Designing a minibinder against Cmaq_0360

The target is Cmaq_0360, a protein from Caldivirga maquilingensis, or possibly one domain of it. Its binding site spans helices, strands and loops, mixing nonpolar and charged side chains.

Target sequence: MFKPYNLEQGKFLVRLARRAVEEFIRSKRIIKPPEDTPSRLLEDNYGVFTTIETIREDGSTELRGCIGFPRGNVNTVKATINSALAAAFDDPRFAPLDVNELESVIFEVSVLSPLEEAKFNSPKELVNLVKVGVHGLVIERGMYSGLLLPQVPVEYCWDTVMFLDEACEKAYLRPECWAEKGTRVYTYEAQIFREKGPRGDVYERDLIEELKKCHLDEA

Starting 64-residue binder: MRLTKEEQRQRFKERVLKMAALFIEEFIKRGGDPEEVIAEALDDMDWLLEGEFSENGANDVVIQ

A model of the two together, with the target as the first chain:
Amino acid sequence: MFKPYNLEQGKFLVRLARRAVEEFIRSKRIIKPPEDTPSRLLEDNYGVFTTIETIREDGSTELRGCIGFPRGNVNTVKATINSALAAAFDDPRFAPLDVNELESVIFEVSVLSPLEEAKFNSPKELVNLVKVGVHGLVIERGMYSGLLLPQVPVEYCWDTVMFLDEACEKAYLRPECWAEKGTRVYTYEAQIFREKGPRGDVYERDLIEELKKCHLDEA
Amino acid sequence: MRLTKEEQRQRFKERVLKMAALFIEEFIKRGGDPEEVIAEALDDMDWLLEGEFSENGANDVVIQ
């Protein structure tokens, strides 16, 4: 299981993502790693996604921005700052995040393991290899590609086939493209840290535990 | 969605231009020393953009 960081390191990353966004709104300056940055976060080069969600009064959330860099070309701290700024200000689905929204959003940082191409001899082997609650997916075919984070199928309670189909659609491909020759499938894992509420305590998500909730109405 | 190299360069240019405009706006609001504001903007942009083009290729931007 991919868990490079402890909770204190994860709290640092989430709070850094929020601080980067807040400081840019206030001063138009891009923060640099603070002096108290844990050294391992500067030494590791993991992919990072920042997810920003609006929390409604009933406690439900909706997407507000989610941008990331799945390959580790820079250290984890820089990837976090960059992905946070991109999610807040450069997600084309949304207007740039406004100062008035800061009290109503929650931040989530996903740290990604290296992408690994799935090796399989049949579609059935791929379905058995991919695990909802563990894996994220990247689908590539020709010039088309798409990525789904591992929390996505858990949030929708998808089975593995639906997860693979939706990853194909994310790449602008037909469902079942994952079973066709010429399609490459990559798996990875993520360690995910999230605010409980706006500027609230940070916790690590446990996707296996969250997945159990998909079956509560069957008991 | 994976962007082509040209699309990545175009998004990079758009981000640079957007940030430059925001820095100019802040200078107007503050009325500060233009050389200091420009130097700060260039330093921040250099730091942010460092490593976008590494030996391992450009870092892909992915919209989830």
């Amino acid at each position: 299981m991919f868990k490079p960081y402890n909770l204190e390191q994860g709290k640092f990353l989430v709070r850094l993502a929020r601080r980067a966004v807040e400081e840019f709104i206030r001063s138009k300056r891009i923060i640099k790693p603070p002096e108290d940055t844990p050294s391992r976060l500067l030494e590791d080069n993991y992919g990072v996604f920042t997810t920003i969600e609006t929390i409604r009064e009933d406690g439900s959330t909706e997407l507000r921005g989610c941008i990331g860099f799945p390959r580790g070309n820079v250290n984890t701290v820089k990837a976090t700052i960059n992905s946070a700024l991109a999610a807040a200000f450069d997600d084309p689905r949304f207007a740039p995040l406004d100062v008035n929204e800061l009290e109503s959003v929650i931040f989530e940082v996903s740290v990604l393991s290296p992408l690994e191409e799935a090796k399989f001899n049949s579609p059935k082997e791929l379905v058995n290899l991919v695990k909802v609650g563990v894996h994220g997916l990247v689908i590539e075919r020709g010039m088309y590609s798409g990525l789904l984070l591992p929390q996505v199928p858990v949030e929708y309670c998808w089975d593995t086939v639906m997860f693979l189909d939706e990853a194909c659609e994310k790449a602008y491909l037909r469902p079942e493209c994952w079973a066709e020759k010429g399609t490459r499938v990559y798996t990875y894992e993520a360690q995910i840290f999230r605010e409980k509420g706006p500027r609230g305590d940070v916790y690590e998500r446990d996707l296996i535990e969250e997945l159990k909730k998909c079956h509560l109405d069957e008991a | 969605m994976r962007l082509t190299k040209e699309e990545q360069r175009q998004r990079f240019k758009e981000r640079v231009l957007k940030m430059a405009a925001l820095f100019i706006e802040e200078f107007i609001k503050r009325g500060g020393d233009p050389e200091e504001v420009i130097a700060e903007a260039l330093d921040d942009m250099d730091w942010l953009l460092e490593g976008e083009f590494s030996e391992n290729g450009a870092n892909d931007v992915v919209i989830q």

All structures and outcomes here are computed, with nothing measured in a lab. Each candidate makes changes to the incumbent, the best binder so far.

Candidate 1. What does p.Met1Asp do at the binder's N terminus?

Result: Predicted affinity increases, and this becomes the incumbent. Met1 only grazes target Ser145 and Gly146, and Asp1 only grazes target Tyr172. The gain may be indirect, since binder Lys5 acquires a salt bridge with target Glu140.

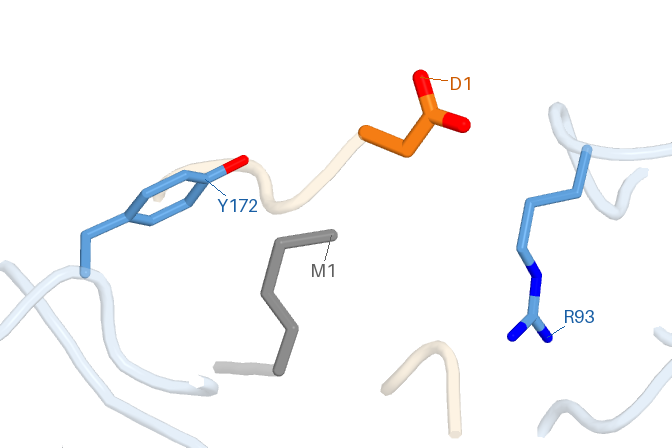
The p.Met1Asp change with target Arg93 and Tyr172, old binder overlaid on the new pose (old side chain gray, new orange, target blue). Only one of the repeated predictions is pictured each time, with dashes for its possible hydrogen bonds; the text goes by what most predictions agree on, which may be fewer bonds.

Candidate 2. How does p.Phe23Ile + p.Val61Met fare?

Result: Predicted binding is weaker. In helix 1, Ile23 keeps target Lys28 but trades Arg29 for Phe24. In the C-terminal tail, Met61 reaches target Ile67 as well as Phe69. Binder Lys5 loses its salt bridge, but neither change can be singled out as the cause.

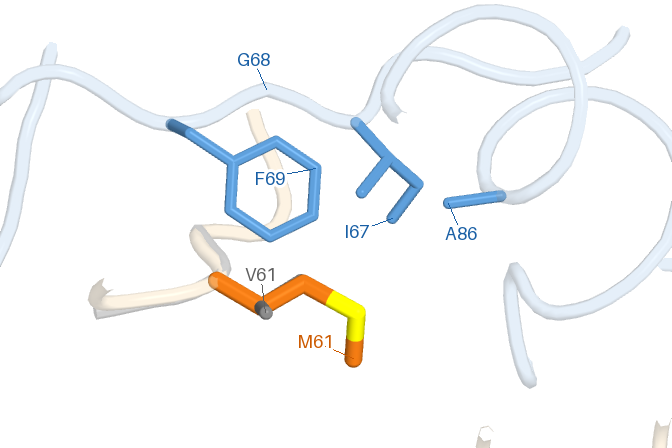
The p.Val61Met change with target Ile67 and Phe69.

Candidate 3. What follows from p.Phe23Ala + p.Asp60Leu?

Result: Predicted affinity is about level, so the incumbent stays. The small Ala23 retains target Lys28 but loses Arg29, while Leu60 rests against target Phe69, which Asp60 only brushes. A loss and a gain may cancel.

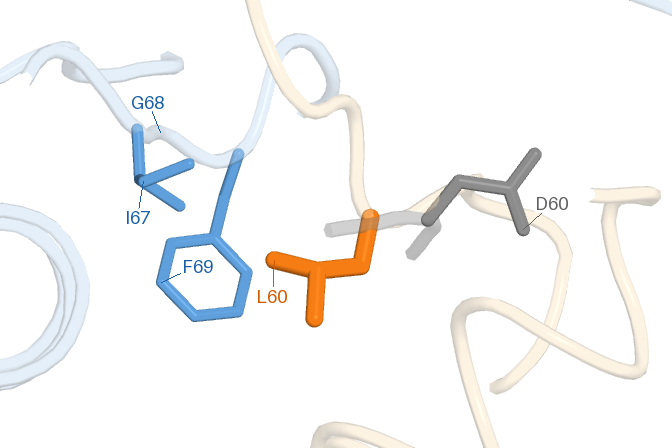
The p.Asp60Leu change with target Ile67, Gly68 and Phe69.

Candidate 4. What about p.Phe23Tyr + p.Asn59Leu?

Result: The pair is strongly disfavored by the calculation. It adds a hydroxyl to the ring beside target Lys28 and Arg29, and removes a tail amide beside target Phe69 and Asn73. The binder cannot be placed reliably, so there are no new contacts to interpret.

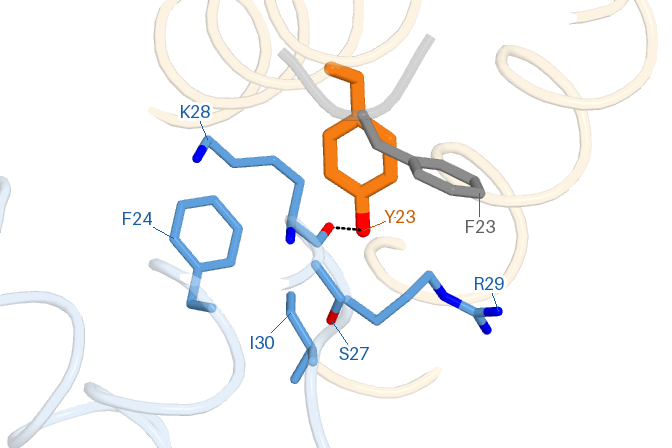
The p.Phe23Tyr change with target Phe24, Lys28 and Arg29.

Candidate 5. How does p.Asp1Met + p.Phe23His compare?

Result: Predicted binding is slightly stronger, and both changes carry forward. The restored Met1 meets target Pro92 and hydrogen-bonds through its backbone to target Tyr172. His23 offers a more polar ring to the same target Lys28 and Arg29. Because Asp1 earlier outperforms Met1, histidine may supply the gain, but it is not tested alone.

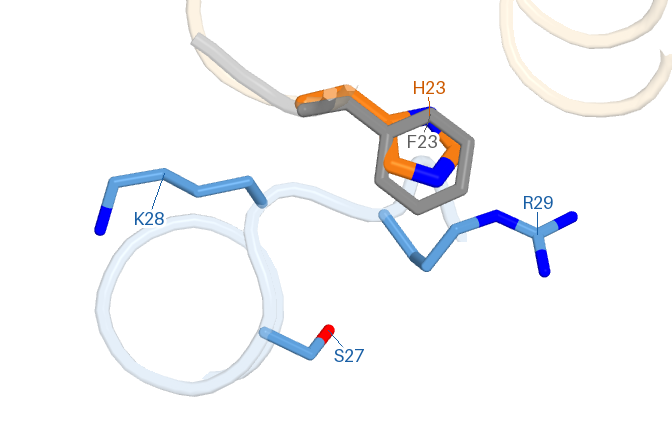
The p.Phe23His change with target Ser27, Lys28 and Arg29.

Candidate 6. What does p.Asp44Glu do in helix 2?

Result: Predicted affinity is essentially unchanged, and Asp44 stays. Both acids hydrogen-bond to the backbone of target Ile30. The longer one loses salt bridges to target Arg29 and Lys32, but the pose shifts and binder Asp43 pairs with that lysine, perhaps compensating.

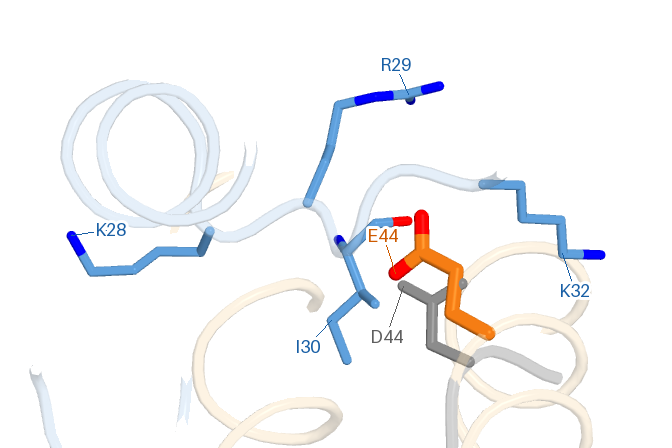
The p.Asp44Glu change with target Arg29, Ile30 and Lys32.

Candidate 7. What comes of p.His23Gln + p.Leu48Asp?

Result: Predicted affinity decreases sharply, and no dependable pose emerges. In the incumbent, Leu48 of helix 2 lies against target Ile30. Burying a charge there is plausibly costly, though losing the binder's His23 ring may also matter.

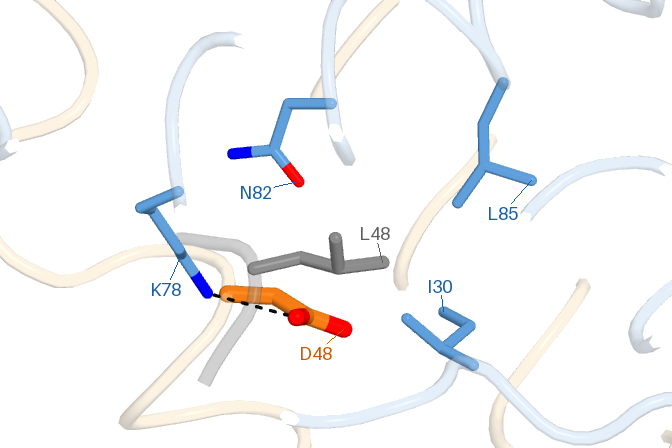
The p.Leu48Asp change with target Ile30, Asn82 and Leu85.

Candidate 8. How does the tail respond to p.Ser54Asn + p.Gln64Tyr?

Result: The pair is disfavored by the calculation. Asn54 preserves serine's hydrogen bond to target Asn73. Tyr64 settles among target Phe49, Cys66, Leu149 and Val152, whereas the incumbent's Gln64 makes only glancing contacts. These added contacts do not explain the decline.

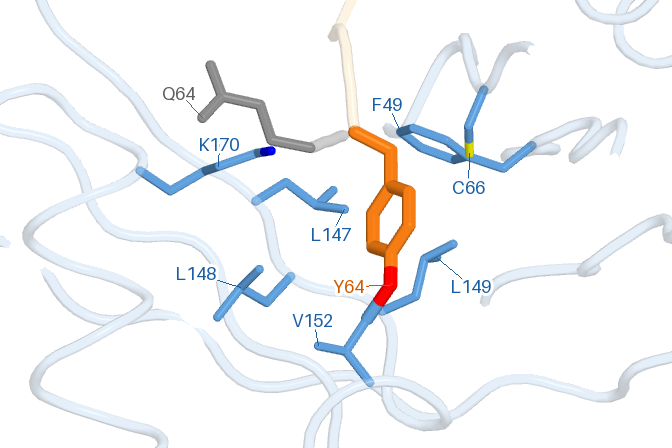
The p.Gln64Tyr change with target Phe49, Cys66, Leu149 and Val152, old binder overlaid on the new pose.

Candidate 9. What happens with p.Asp44Glu + p.Ile63Lys?

Result: Predicted binding is much weaker. Glu44 is neutral in effect on its own, so suspicion falls on the tail. Ile63 touches the target lightly, while Lys63 lies against target Ile67 and Pro92 and close to Arg93. A positive charge between nonpolar groups and another positive charge is probably a poor fit.

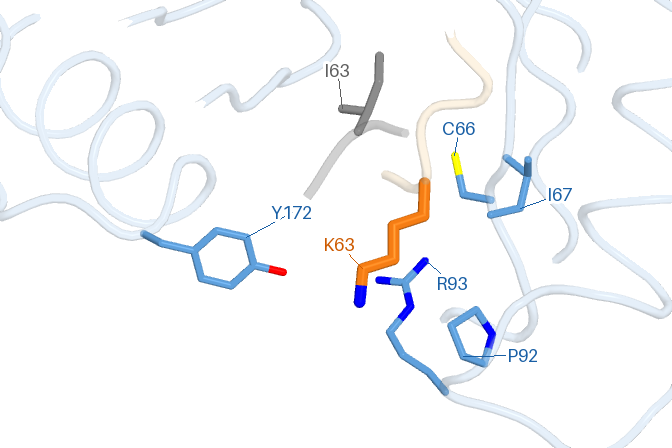
The p.Ile63Lys change with target Ile67, Pro92 and Arg93, old binder overlaid on the new pose.

Candidate 10. What does p.Arg11His do in helix 1?

Result: Predicted affinity decreases. Arg11 forms a salt bridge with target Asp90 and leans on Pro92 nearby. Histidine, shorter and mostly uncharged, scarcely reaches that aspartate, suggesting that length and charge matter here.

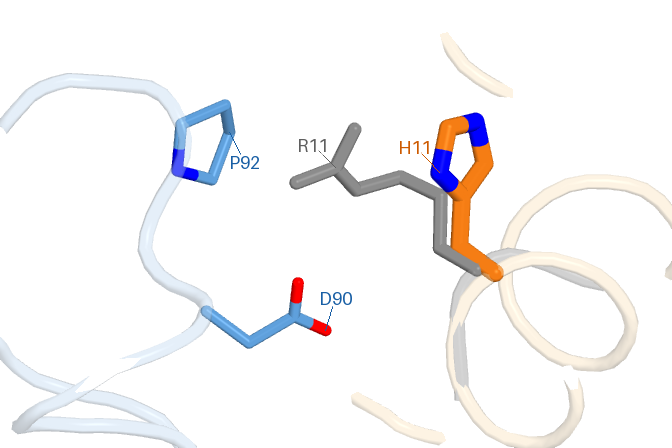
The p.Arg11His change with target Asp90 and Pro92.

Candidate 11. How does p.Arg11Tyr + p.Leu48Gln fare?

Result: Predicted binding is weaker. Tyr11 reaches target Asp90 and Pro92 but cannot form the salt bridge. Gln48 keeps leucine's contacts with target Ile30 and Asn82. The missing charge fits the histidine result, although added polarity at binder position 48 could contribute.

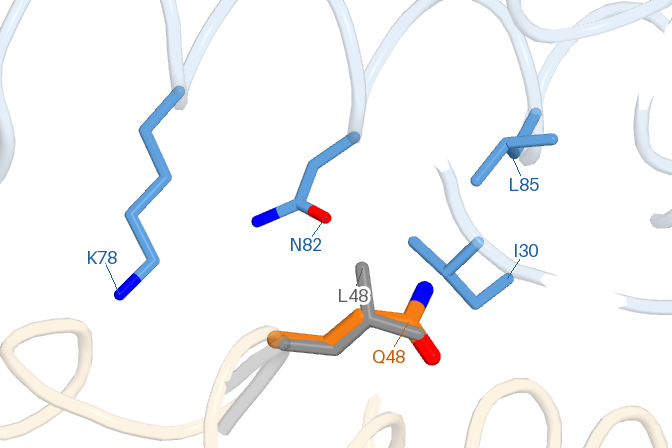
The p.Leu48Gln change with target Ile30, Asn82 and Leu85.

Candidate 12. What about p.Glu50Tyr, just past helix 2?

Result: It is heavily disfavored by the calculation, and the binder's placement becomes uncertain. Glu50 hydrogen-bonds to target Lys78 through its own backbone, which tyrosine could also do. Losing an acid near that lysine may matter, but the contacts do not settle it.

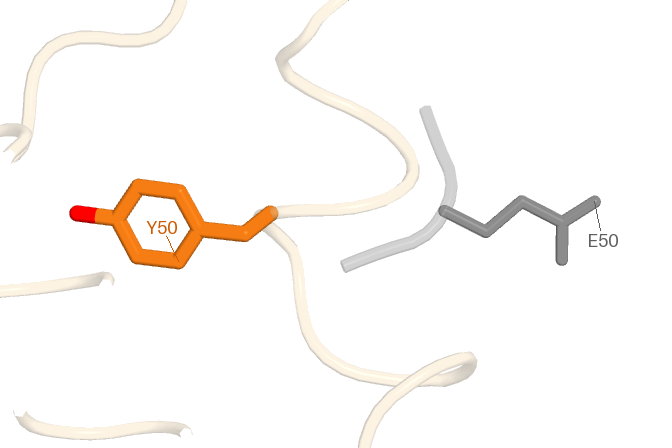
The p.Glu50Tyr change, old binder overlaid on the new pose, with no target residue near enough to draw.

Candidate 13. What follows from p.Gln10Glu + p.His23Phe?

Result: Predicted affinity decreases. Position 10 in helix 1 has no lasting target contact either way, and Phe23 meets target Lys28 and Arg29 just as histidine does. The pose shifts, but local contacts give no clear reason for the loss.

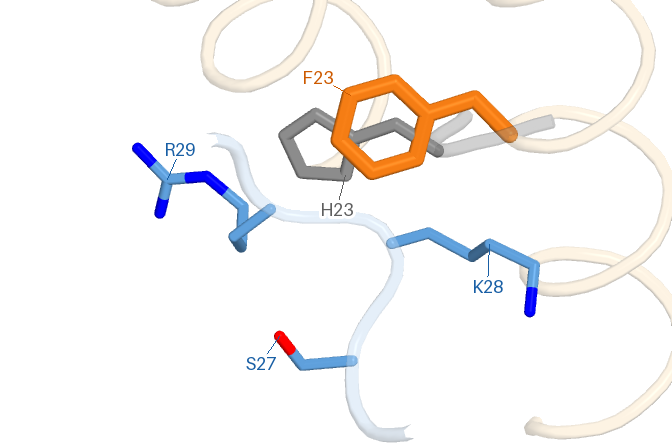
The p.His23Phe change with target Ser27, Lys28 and Arg29.

Candidate 14. What does p.Arg15Met do in helix 1?

Result: It is favored by the calculation and joins the incumbent. Both side chains lie against target Ala86 and Asp90. Arg15 has no salt bridge at this stage, so methionine may offer similar packing without the cost of partly burying a charge.

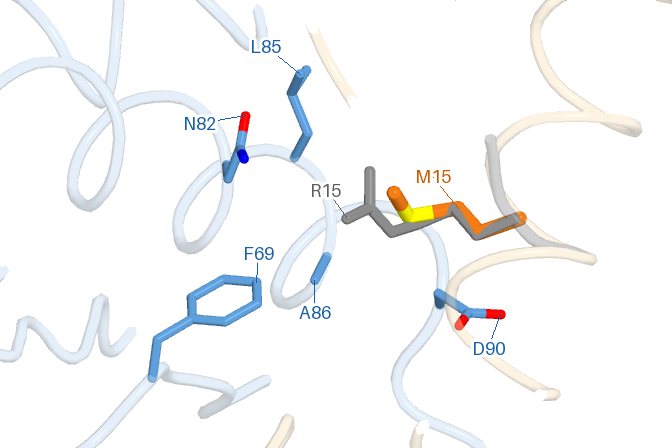
The p.Arg15Met change with target Leu85, Ala86 and Asp90.

Candidate 15. How does p.Glu52Leu + p.Gly57Thr compare?

Result: Predicted binding is much stronger, and both loop changes are kept. Glu52 hydrogen-bonds to target Asn82, whereas Leu52 nestles among target Phe69, Val74 and Asn82, its backbone bonding to Asn73. Thr57 loses glycine's backbone bond to target Asn73 and has no persistent contact. Leucine covering a largely nonpolar patch is the likelier cause, though neither change is tested alone.

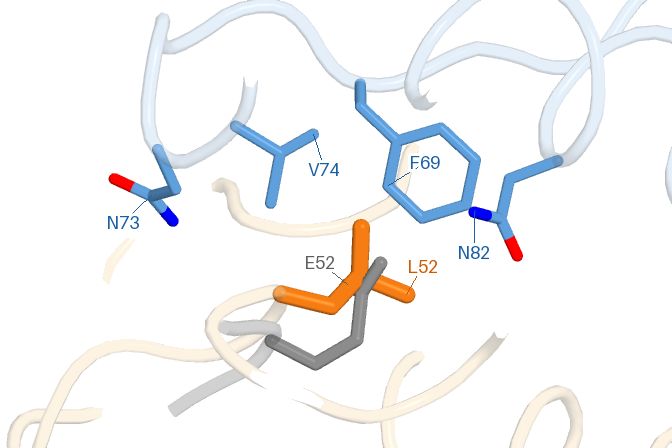
The p.Glu52Leu change with target Phe69, Asn73, Val74 and Asn82.

Candidate 16. What does p.Ala58Pro do in the tail?

Result: Predicted affinity holds about steady, and the incumbent stays. Alanine's packing against target Arg71 gives way to a backbone hydrogen bond with the same residue, apparently an even trade.

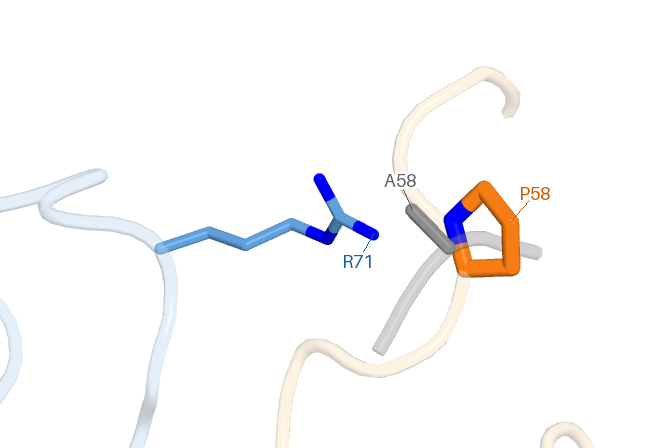
The p.Ala58Pro change with target Arg71.

The best design overall is candidate 15, which differs from the start by p.Arg15Met + p.Phe23His + p.Glu52Leu + p.Gly57Thr. Its predicted binding is much stronger than the starting binder's, and its interface is modelled with confidence.

Final sequence: MRLTKEEQRQRFKEMVLKMAALHIEEFIKRGGDPEEVIAEALDDMDWLLEGLFSENTANDVVIQ

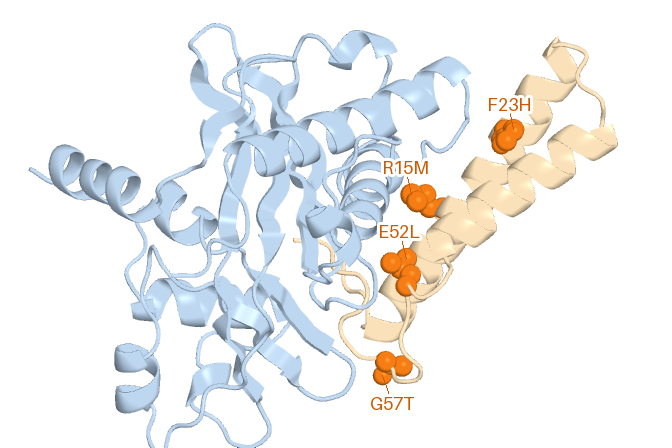
The whole final complex, with the target pale blue, the binder pale orange and side chains that differ from the start as orange spheres.

What does this target want from a binder? The predictions favor nonpolar binder side chains at position 15, against target Leu85 and Ala86, and probably at 52, against target Phe69 and Val74. They favor arginine at binder position 11, paired with target Asp90, and tentatively histidine at 23, beside target Lys28 and Arg29. In helix 2, the best model surrounds target Ile30 with hydrophobic Trp47 and Leu48 and an acid at 44, where aspartate and glutamate fare alike. In the tail, Val62 and Gln64 pair their backbones with target Gly68 and Cys66.

The predictions argue against tyrosine in place of binder Glu50 and against removing the charge at 11. Less certainly, because the changes come in pairs, they also argue against an acid at 48, a lysine at 63 and a tyrosine at 64.